Antibody variants against UPF0102 protein SAMN02745136_00278

Our target was UPF0102 protein SAMN02745136_00278, from Bacillota: MYNKRTIGSEKEQKAAAYLTSAGYRILAANFFTRSGEIDLIAREGEVLVFIEVKYRKDLQSGSPLEAVDSRKIRNICKAARYYMYINHIPEDTPCRFDAVGIVEEEITLIRNAFDAQF

The starting antibody Fv, with each chain numbered sequentially, was: VH: EVQLVQSGAEVKKPGESLKISCKGSGYDFPAYDIGWVRQMPGKGLEWMGDIMIYLGYTTYSEKFKVQVTISADKSISTAYLQWSSLKASDTAMYYCARPIQLTTVSPPDDDEYWGQGTLVTVSS VL: DIVMTQTPLSLSVTPGQPASISCRSSQSVFELNGDSLLHWYLQKPGQSPQLLIYKASNRASGVPDRFSGSGSGTDFTLKISRVEAEDVGVYYCSQDGRKTLTFGQGTKVEIK

Modelled complex:
Amino acid sequence: MYNKRTIGSEKEQKAAAYLTSAGYRILAANFFTRSGEIDLIAREGEVLVFIEVKYRKDLQSGSPLEAVDSRKIRNICKAARYYMYINHIPEDTPCRFDAVGIVEEEITLIRNAFDAQF
Amino acid sequence: EVQLVQSGAEVKKPGESLKISCKGSGYDFPAYDIGWVRQMPGKGLEWMGDIMIYLGYTTYSEKFKVQVTISADKSISTAYLQWSSLKASDTAMYYCARPIQLTTVSPPDDDEYWGQGTLVTVSS
Amino acid sequence: DIVMTQTPLSLSVTPGQPASISCRSSQSVFELNGDSLLHWYLQKPGQSPQLLIYKASNRASGVPDRFSGSGSGTDFTLKISRVEAEDVGVYYCSQDGRKTLTFGQGTKVEIK
């Protein structure tokens, strides 16, 4: 029996649908390594985009688009480098790190939400 | 054909150092992790740790993290397991493995592979 | 660490009869996209371990369809619908968490 599951958790599925409607082409979900993980990987035109999906239950919990802490950013970047290597993606490929915040049903996209940290 | 070939059996005395090897062939060596597994005589399998070859990051079982060093040399497609000072309790069979990749999708295109094992005997 | 407990530890089976091995974890096994990272291995006498089942229920390449896996959360089962002579050995479950990997203690399967 084939795996009946689709892209990730409910929050990641909502983010993927939103991004698709915004012109992104989803390449992978929940790319996992022992050193870090990436919620969504996509292309927007020629740009390879690594996406962090953040959820919070209400506005009193702070913005879902709060800065991603530096340890999380480093782990995302480790996973991104590995993804590019195993998929034979050239080192000079334009890359970007985006964030998608979800509060209940409201979705906010921040392009270039953080810079790479290696 | 993917292969993991380990270095030969070792007979050592307590206090000696040792570095055993695991050479991968037939695939893009840096694209995969290598893990190390111990099996003491008559006992089960114990995960010791692994290394993400491409970037050199290691993860250790808490039990083994001060006991051994895991490393690799990408230029010769070889991973290593190393002791600075062997104990009699290190007597065991040691396996390297290329685990199945943990990805988001489908049956993997690549299988999991294991080396043939290296028997290490430490006795006074 | 997550403790993986297998039952039984030893099984003596008449050829052609079914066998079932249970693996219970002390905590829920990590899930990636809804798939439990719980694997089953066979170590035949004198051989290296070999992967049988990955992500709880998926047969590895070349594994006969008489082997099946099931379960979620903390309870997992390996079933062999009809045991053959080549199936003798020690069966291990393992869980792969992000920071740890642990094996069960093993189940020895023998032919009567």

Every structure and outcome here was computed, so what we say about binding reflects prediction and no measurement.

1. We began with VL Asp35Thr, in CDR-L1, where the aspartate had no steady contact with the target. Predicted binding was about the same as for the starting design, which remained our baseline. The threonine found no lasting partner either, suggesting that the charge here contributed little.

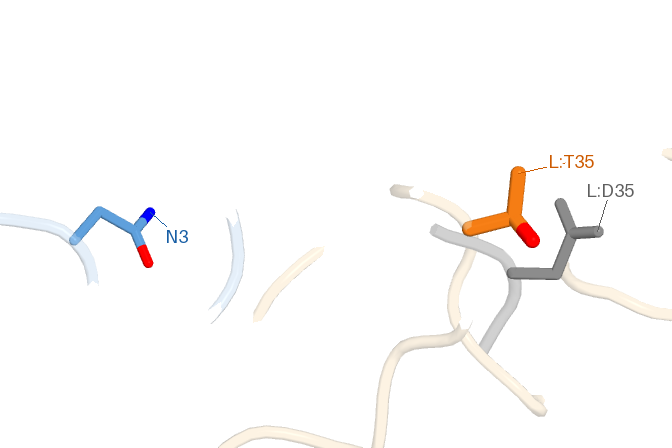
VL Asp35Thr is shown near target Asn3, with the old side chain gray, the new one orange and the target blue. Only one of the repeated predictions is pictured each time, with dashes for its possible hydrogen bonds; the text follows the consensus of the predictions, so the two can differ.

2. Next came VH Ala31Trp. This CDR-H1 alanine rested against target Tyr85, while its backbone hydrogen-bonded to target Tyr82. The mutation was predicted to weaken binding greatly, and we left it behind. The antibody could not be placed reliably, perhaps because an indole was too large for the space a methyl group had filled.

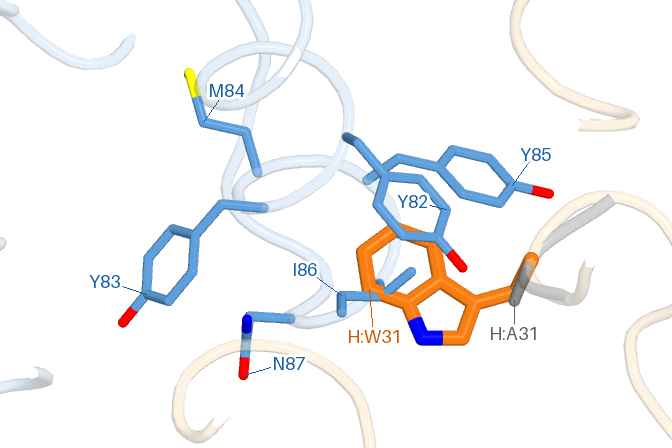
VH Ala31Trp is overlaid on the earlier pose, beside target Tyr82, Tyr85 and Ile86.

3. VL Leu32Tyr changed a CDR-L1 leucine that lay against target Asn30 and Phe32. The variant ranked about level with the baseline and was not kept. The tyrosine still touched Asn30 and hydrogen-bonded to the target backbone at Ala29 and Asn30, while VH Thr104 reached target Ile86. Losing the Phe32 contact may have offset those gains.

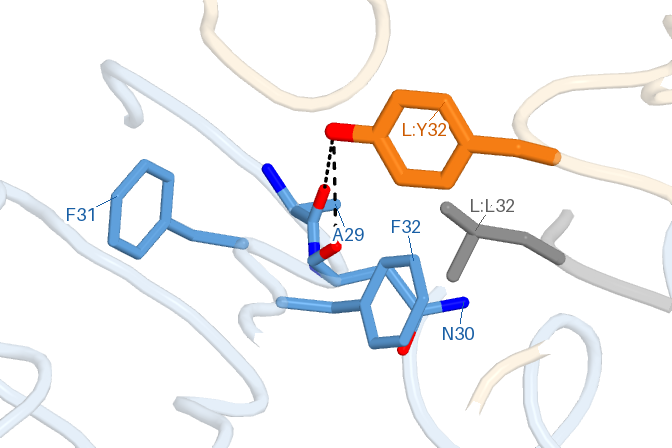
VL Leu32Tyr appears with target Ala29, Asn30, Phe31 and Phe32.

4. One position along, VL Asn33Ala removed an amide that leaned on target Asn30 and hydrogen-bonded to it. Predicted binding was essentially unchanged, so the baseline stood. The alanine touched target Thr6 instead. The hydrogen bond was apparently dispensable, as often happens when water can satisfy the same polar groups.

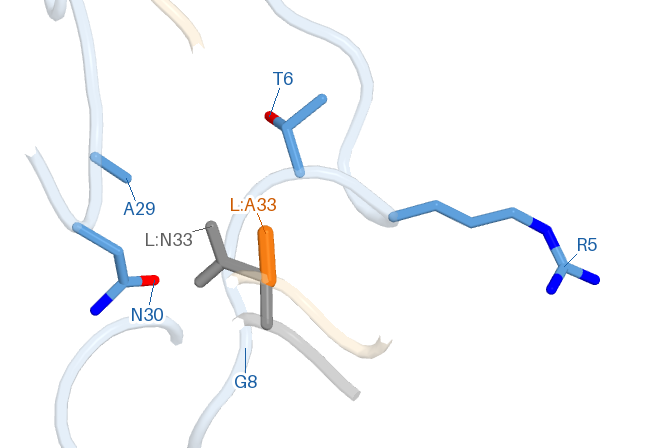
VL Asn33Ala is drawn near target Thr6, Ala29 and Asn30.

5. In VH Gln101Val/VL Asn33Glu, both chains changed. The CDR-H3 glutamine had hydrogen-bonded to target Tyr82, and the asparagine to target Asn30. The pair was computed to be highly unfavorable and was dropped, with no dependable complex to inspect. A valine side chain cannot make the glutamine's bond, a plausible cause, but tolerance of alanine at VL 33 did not clear the charged glutamate of blame.

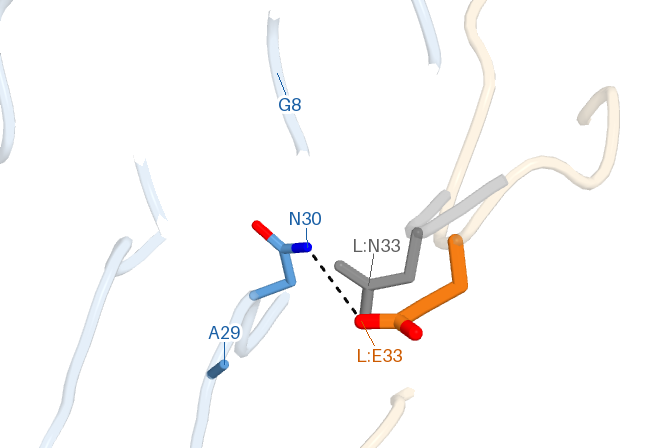
VL Asn33Glu is shown with target Gly8, Ala29 and Asn30.

6. We then had VH Tyr54Asp/VL Asp35Ala. The CDR-H2 tyrosine lay across Arg81, Tyr82 and Tyr85 on a target helix, whereas the VL aspartate had no steady partner. This variant ranked far lower and was set aside. Its binding geometry was uncertain, but since VL 35 had already accepted threonine, loss of the aromatic ring seemed the likelier cause.

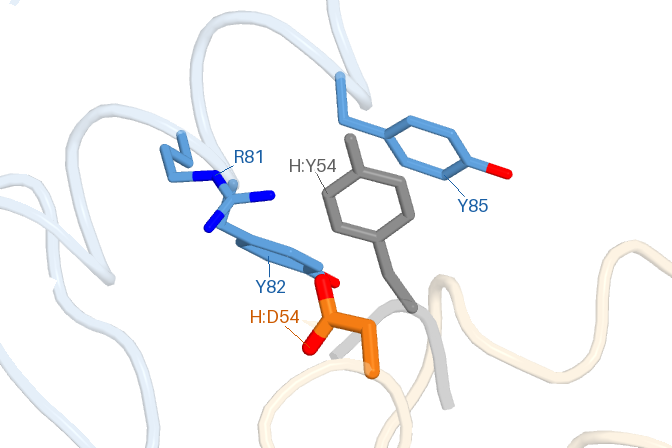
VH Tyr54Asp appears beside target Arg81, Tyr82 and Tyr85.

7. VL Arg98Trp/Thr100Asp altered CDR-L3. The arginine rested on target Phe32 and formed a salt bridge with target Glu37, and the threonine just grazed target Arg34. Predicted binding was much weaker, and neither mutation was retained. No trustworthy arrangement emerged. Removing a positive charge and adding a negative one near Glu37 could have hurt, as could the tryptophan's bulk.

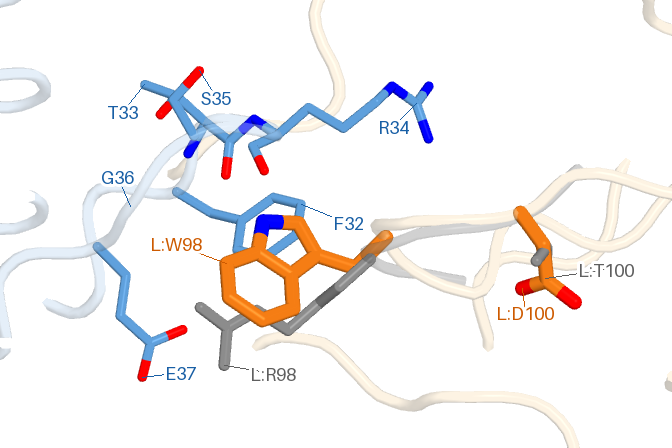
VL Arg98Trp/Thr100Asp is overlaid on the earlier pose, with target Phe32, Arg34 and Glu37.

8. VH Ala31Pro/VL Gly97Ser changed residues that hydrogen-bonded through their backbones, the alanine to target Tyr82 and the CDR-L3 glycine to target Arg34. The alanine also touched target Tyr85. Together the mutations were predicted to weaken binding severely, and the baseline stayed. The new contacts could not be trusted, but either change might have distorted its loop: proline restricts the backbone and lacks an amide hydrogen, and serine disfavors some conformations open to glycine.

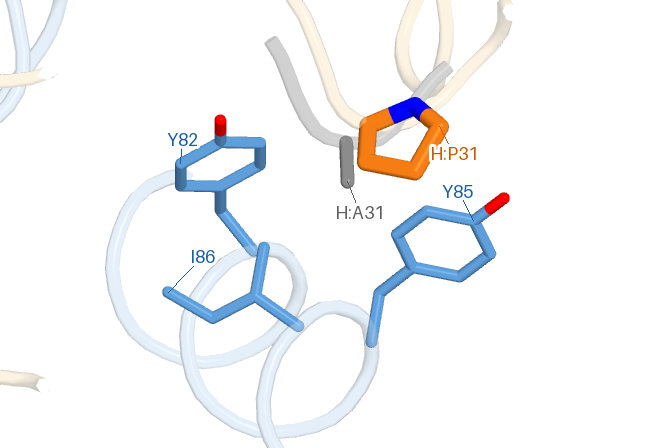
VH Ala31Pro is drawn with target Tyr82, Tyr85 and Ile86.

9. VH Leu55Arg replaced a CDR-H2 leucine that nestled against target Lys78 and Arg81. It ranked far below the baseline and was discarded. The antibody's position was left in doubt, though repulsion was a reasonable explanation. Leucine could use the hydrocarbon stems of those basic residues, whereas arginine would bring its own positive charge alongside theirs.

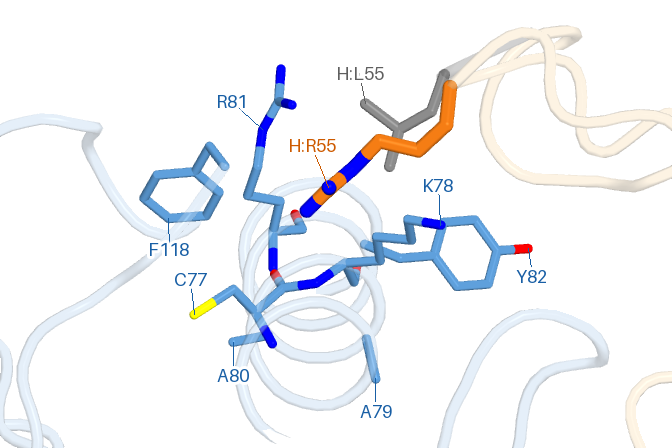
VH Leu55Arg is overlaid on the earlier pose, near target Lys78, Arg81 and Tyr82.

10. Back in CDR-H1, VH Tyr32Pro replaced a tyrosine that only brushed target Tyr82. The mutation was computed to be unfavorable and went no further. There was no reliable picture of the complex, but with so little direct contact to lose, a change in loop shape seemed plausible.

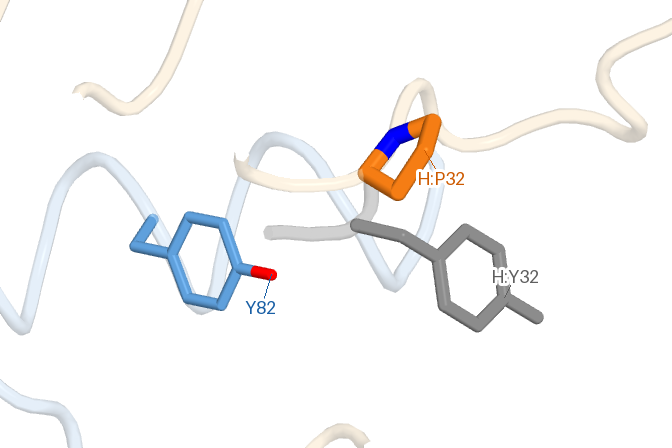
VH Tyr32Pro is shown beside target Tyr82.

11. VL Phe30Ile/Asn33Tyr changed the CDR-L1 phenylalanine that met target Phe32 and the asparagine that bonded to target Asn30. Predicted binding was weaker, so we kept the baseline. The variant settled into no convincing orientation. Isoleucine may have been a poor substitute in an aromatic contact, or tyrosine may have crowded its site, and we could not separate the two.

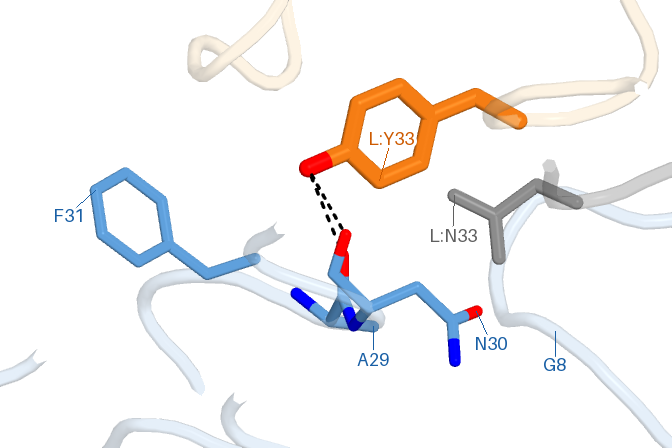
VL Asn33Tyr appears with target Gly8, Ala29, Asn30 and Phe31.

12. VH Tyr32Val returned to the tyrosine at the edge of target Tyr82. It was computed to be roughly neutral and was not adopted. Valine made the same glancing contact. The ring therefore seemed unnecessary, and the earlier penalty probably came from proline's effect on the backbone.

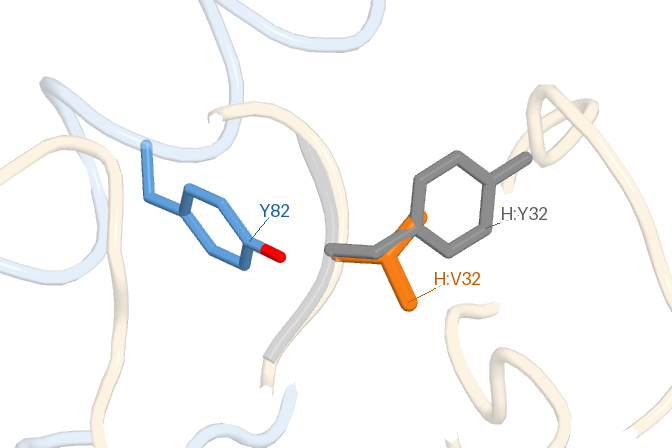
VH Tyr32Val is drawn next to target Tyr82.

13. VH Thr104Gly removed a CDR-H3 side chain with no persistent target contact. Predicted binding was stronger, and this became the baseline. The glycine backbone hydrogen-bonded to target Asn87, VH Thr103 bonded to the backbone of target Phe32, and VH Val105 met target Ile86, although VL Phe30 lost its contact with target Phe32. Glycine's flexibility probably let the loop settle closer to the target.

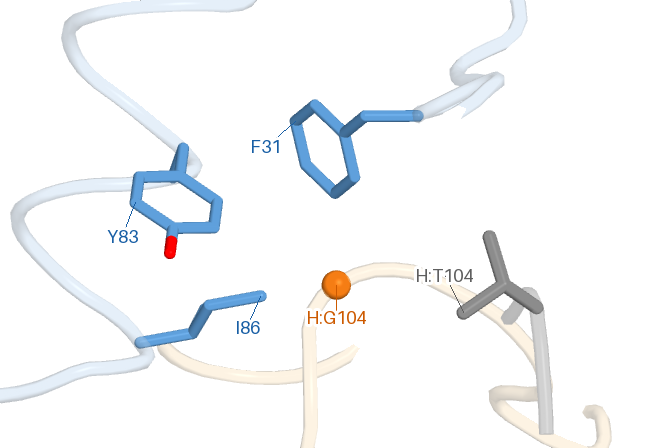
VH Thr104Gly is shown near target Phe31, Tyr83 and Ile86, with the old antibody overlaid on the new pose.

14. VH Met52His changed a CDR-H2 methionine lying against target Thr33 and Tyr82. The variant ranked lower, and methionine stayed. Histidine touched only Tyr82, VH Tyr57 lost target Lys78, and the new hydrogen bonds from VH Thr103 and Gly104 disappeared. VH Val105 gained target Ala28, Phe31 and Tyr83, apparently too little compensation. The rigid, more polar ring may have shifted how the loops sat.

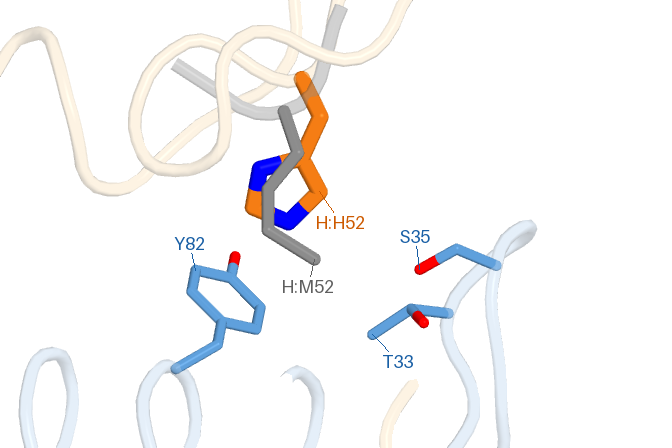
VH Met52His appears with target Thr33, Ser35 and Tyr82.

15. VH Tyr54Glu replaced the tyrosine that covered target Arg81, Tyr82 and Tyr85 and, in this baseline, hydrogen-bonded to target Glu91. It was predicted to weaken binding sharply and was rejected. No credible complex emerged. Both acidic replacements had now ranked far lower, this one alone, suggesting that a negative charge near Arg81 could not replace a broad aromatic surface.

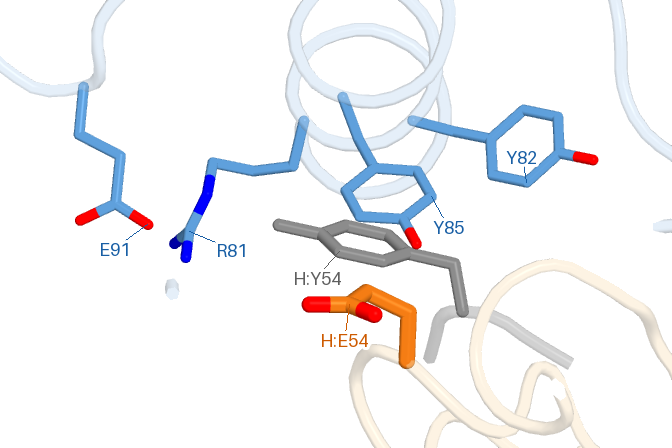
VH Tyr54Glu is drawn with target Arg81, Tyr82, Tyr85 and Glu91.

16. VL Leu101Ser changed a CDR-L3 leucine that scarcely reached target Arg34. The mutation was computed to be favorable and joined VH Thr104Gly in the baseline. Serine hydrogen-bonded to Arg34, VH Met52 and Tyr57 closed against that arginine, and the methionine also met target Ser35. Meanwhile VL Asp96 lost its salt bridge to Arg34, and VH Tyr57 left target Lys78. A small hydroxyl side chain likely suited the arginine's charged tip better than a hydrocarbon did.

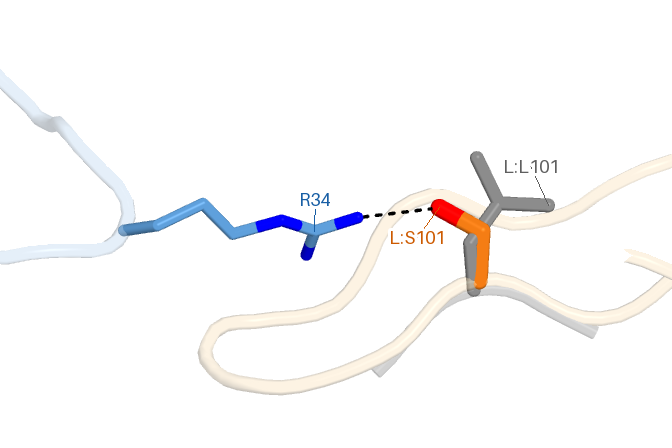
VL Leu101Ser is shown beside target Arg34.

17. VH Met52His/Tyr57Asp altered CDR-H2, where the methionine now touched target Thr33, Arg34, Ser35 and Tyr82, and the tyrosine touched Arg34 and Ser35. The pair was predicted to strengthen binding, and both were kept. Histidine lay against Thr33 and Tyr82, while aspartate met Ser35, hydrogen-bonded to it and formed a salt bridge with target Lys78. VH Val105 gained target Phe31, VH Ala31 lost target Tyr85, and VH Thr103 and Gly104 lost their hydrogen bonds. The salt bridge was an attractive explanation, since histidine alone had ranked lower. However, that comparison preceded VL Leu101Ser, and aspartate was never tried alone, so the credit stayed with the pair.

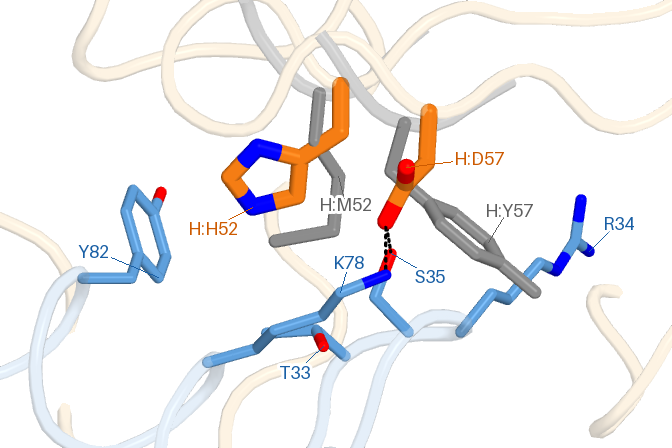
VH Met52His/Tyr57Asp appears with target Thr33, Arg34, Ser35, Lys78 and Tyr82.

That last variant was the best overall. It carried VH Met52His/Tyr57Asp/Thr104Gly and VL Leu101Ser, ranked far higher than the start, and had a confidently predicted interface. Its sequence was: VH: EVQLVQSGAEVKKPGESLKISCKGSGYDFPAYDIGWVRQMPGKGLEWMGDIHIYLGDTTYSEKFKVQVTISADKSISTAYLQWSSLKASDTAMYYCARPIQLTGVSPPDDDEYWGQGTLVTVSS VL: DIVMTQTPLSLSVTPGQPASISCRSSQSVFELNGDSLLHWYLQKPGQSPQLLIYKASNRASGVPDRFSGSGSGTDFTLKISRVEAEDVGVYYCSQDGRKTSTFGQGTKVEIK

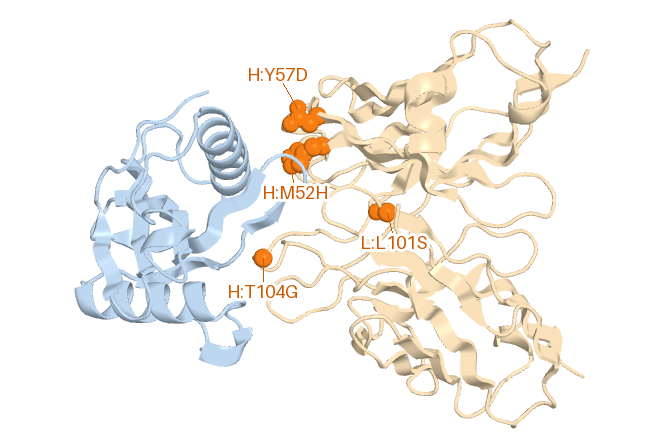
The whole final complex is shown with the target pale blue, the antibody pale orange and the side chains that differ from the start as orange spheres.

So what did this target want from a binder? Along its helix, the predictions favored an aromatic residue at VH 54 over target Arg81, Tyr82 and Tyr85, a nonpolar leucine at VH 55, and a small alanine at VH 31 with its backbone bonded to Tyr82. VH Gln101 offered that target tyrosine a polar partner, though it was never changed alone. VH Asp28 and Pro30 met target Tyr85 but went untested.

Around target Arg34, the preferred surroundings were polar: a small hydroxyl side chain at VL 101, alongside VH Asp50 and the backbones of VL Gly97 and Thr100. The predictions also favored aspartate at VH 57, facing target Ser35 and Lys78, in combination with histidine at VH 52. Along the target strands, the best design set VL Phe30, Leu32 and Arg98 against target Phe32 and paired that arginine with target Glu37. A flexible glycine was favored at VH 104, where its neighbors reached target Phe31.

The predictions argued against bulk at VH 31, proline in CDR-H1, acids at VH 54 and a positive charge at VH 55. Paired mutations also counseled caution at VH 101 and at VL 30, 97, 98 and 100. Single changes at VL 32, 33 and 35 made little difference, even when they added hydrogen bonds.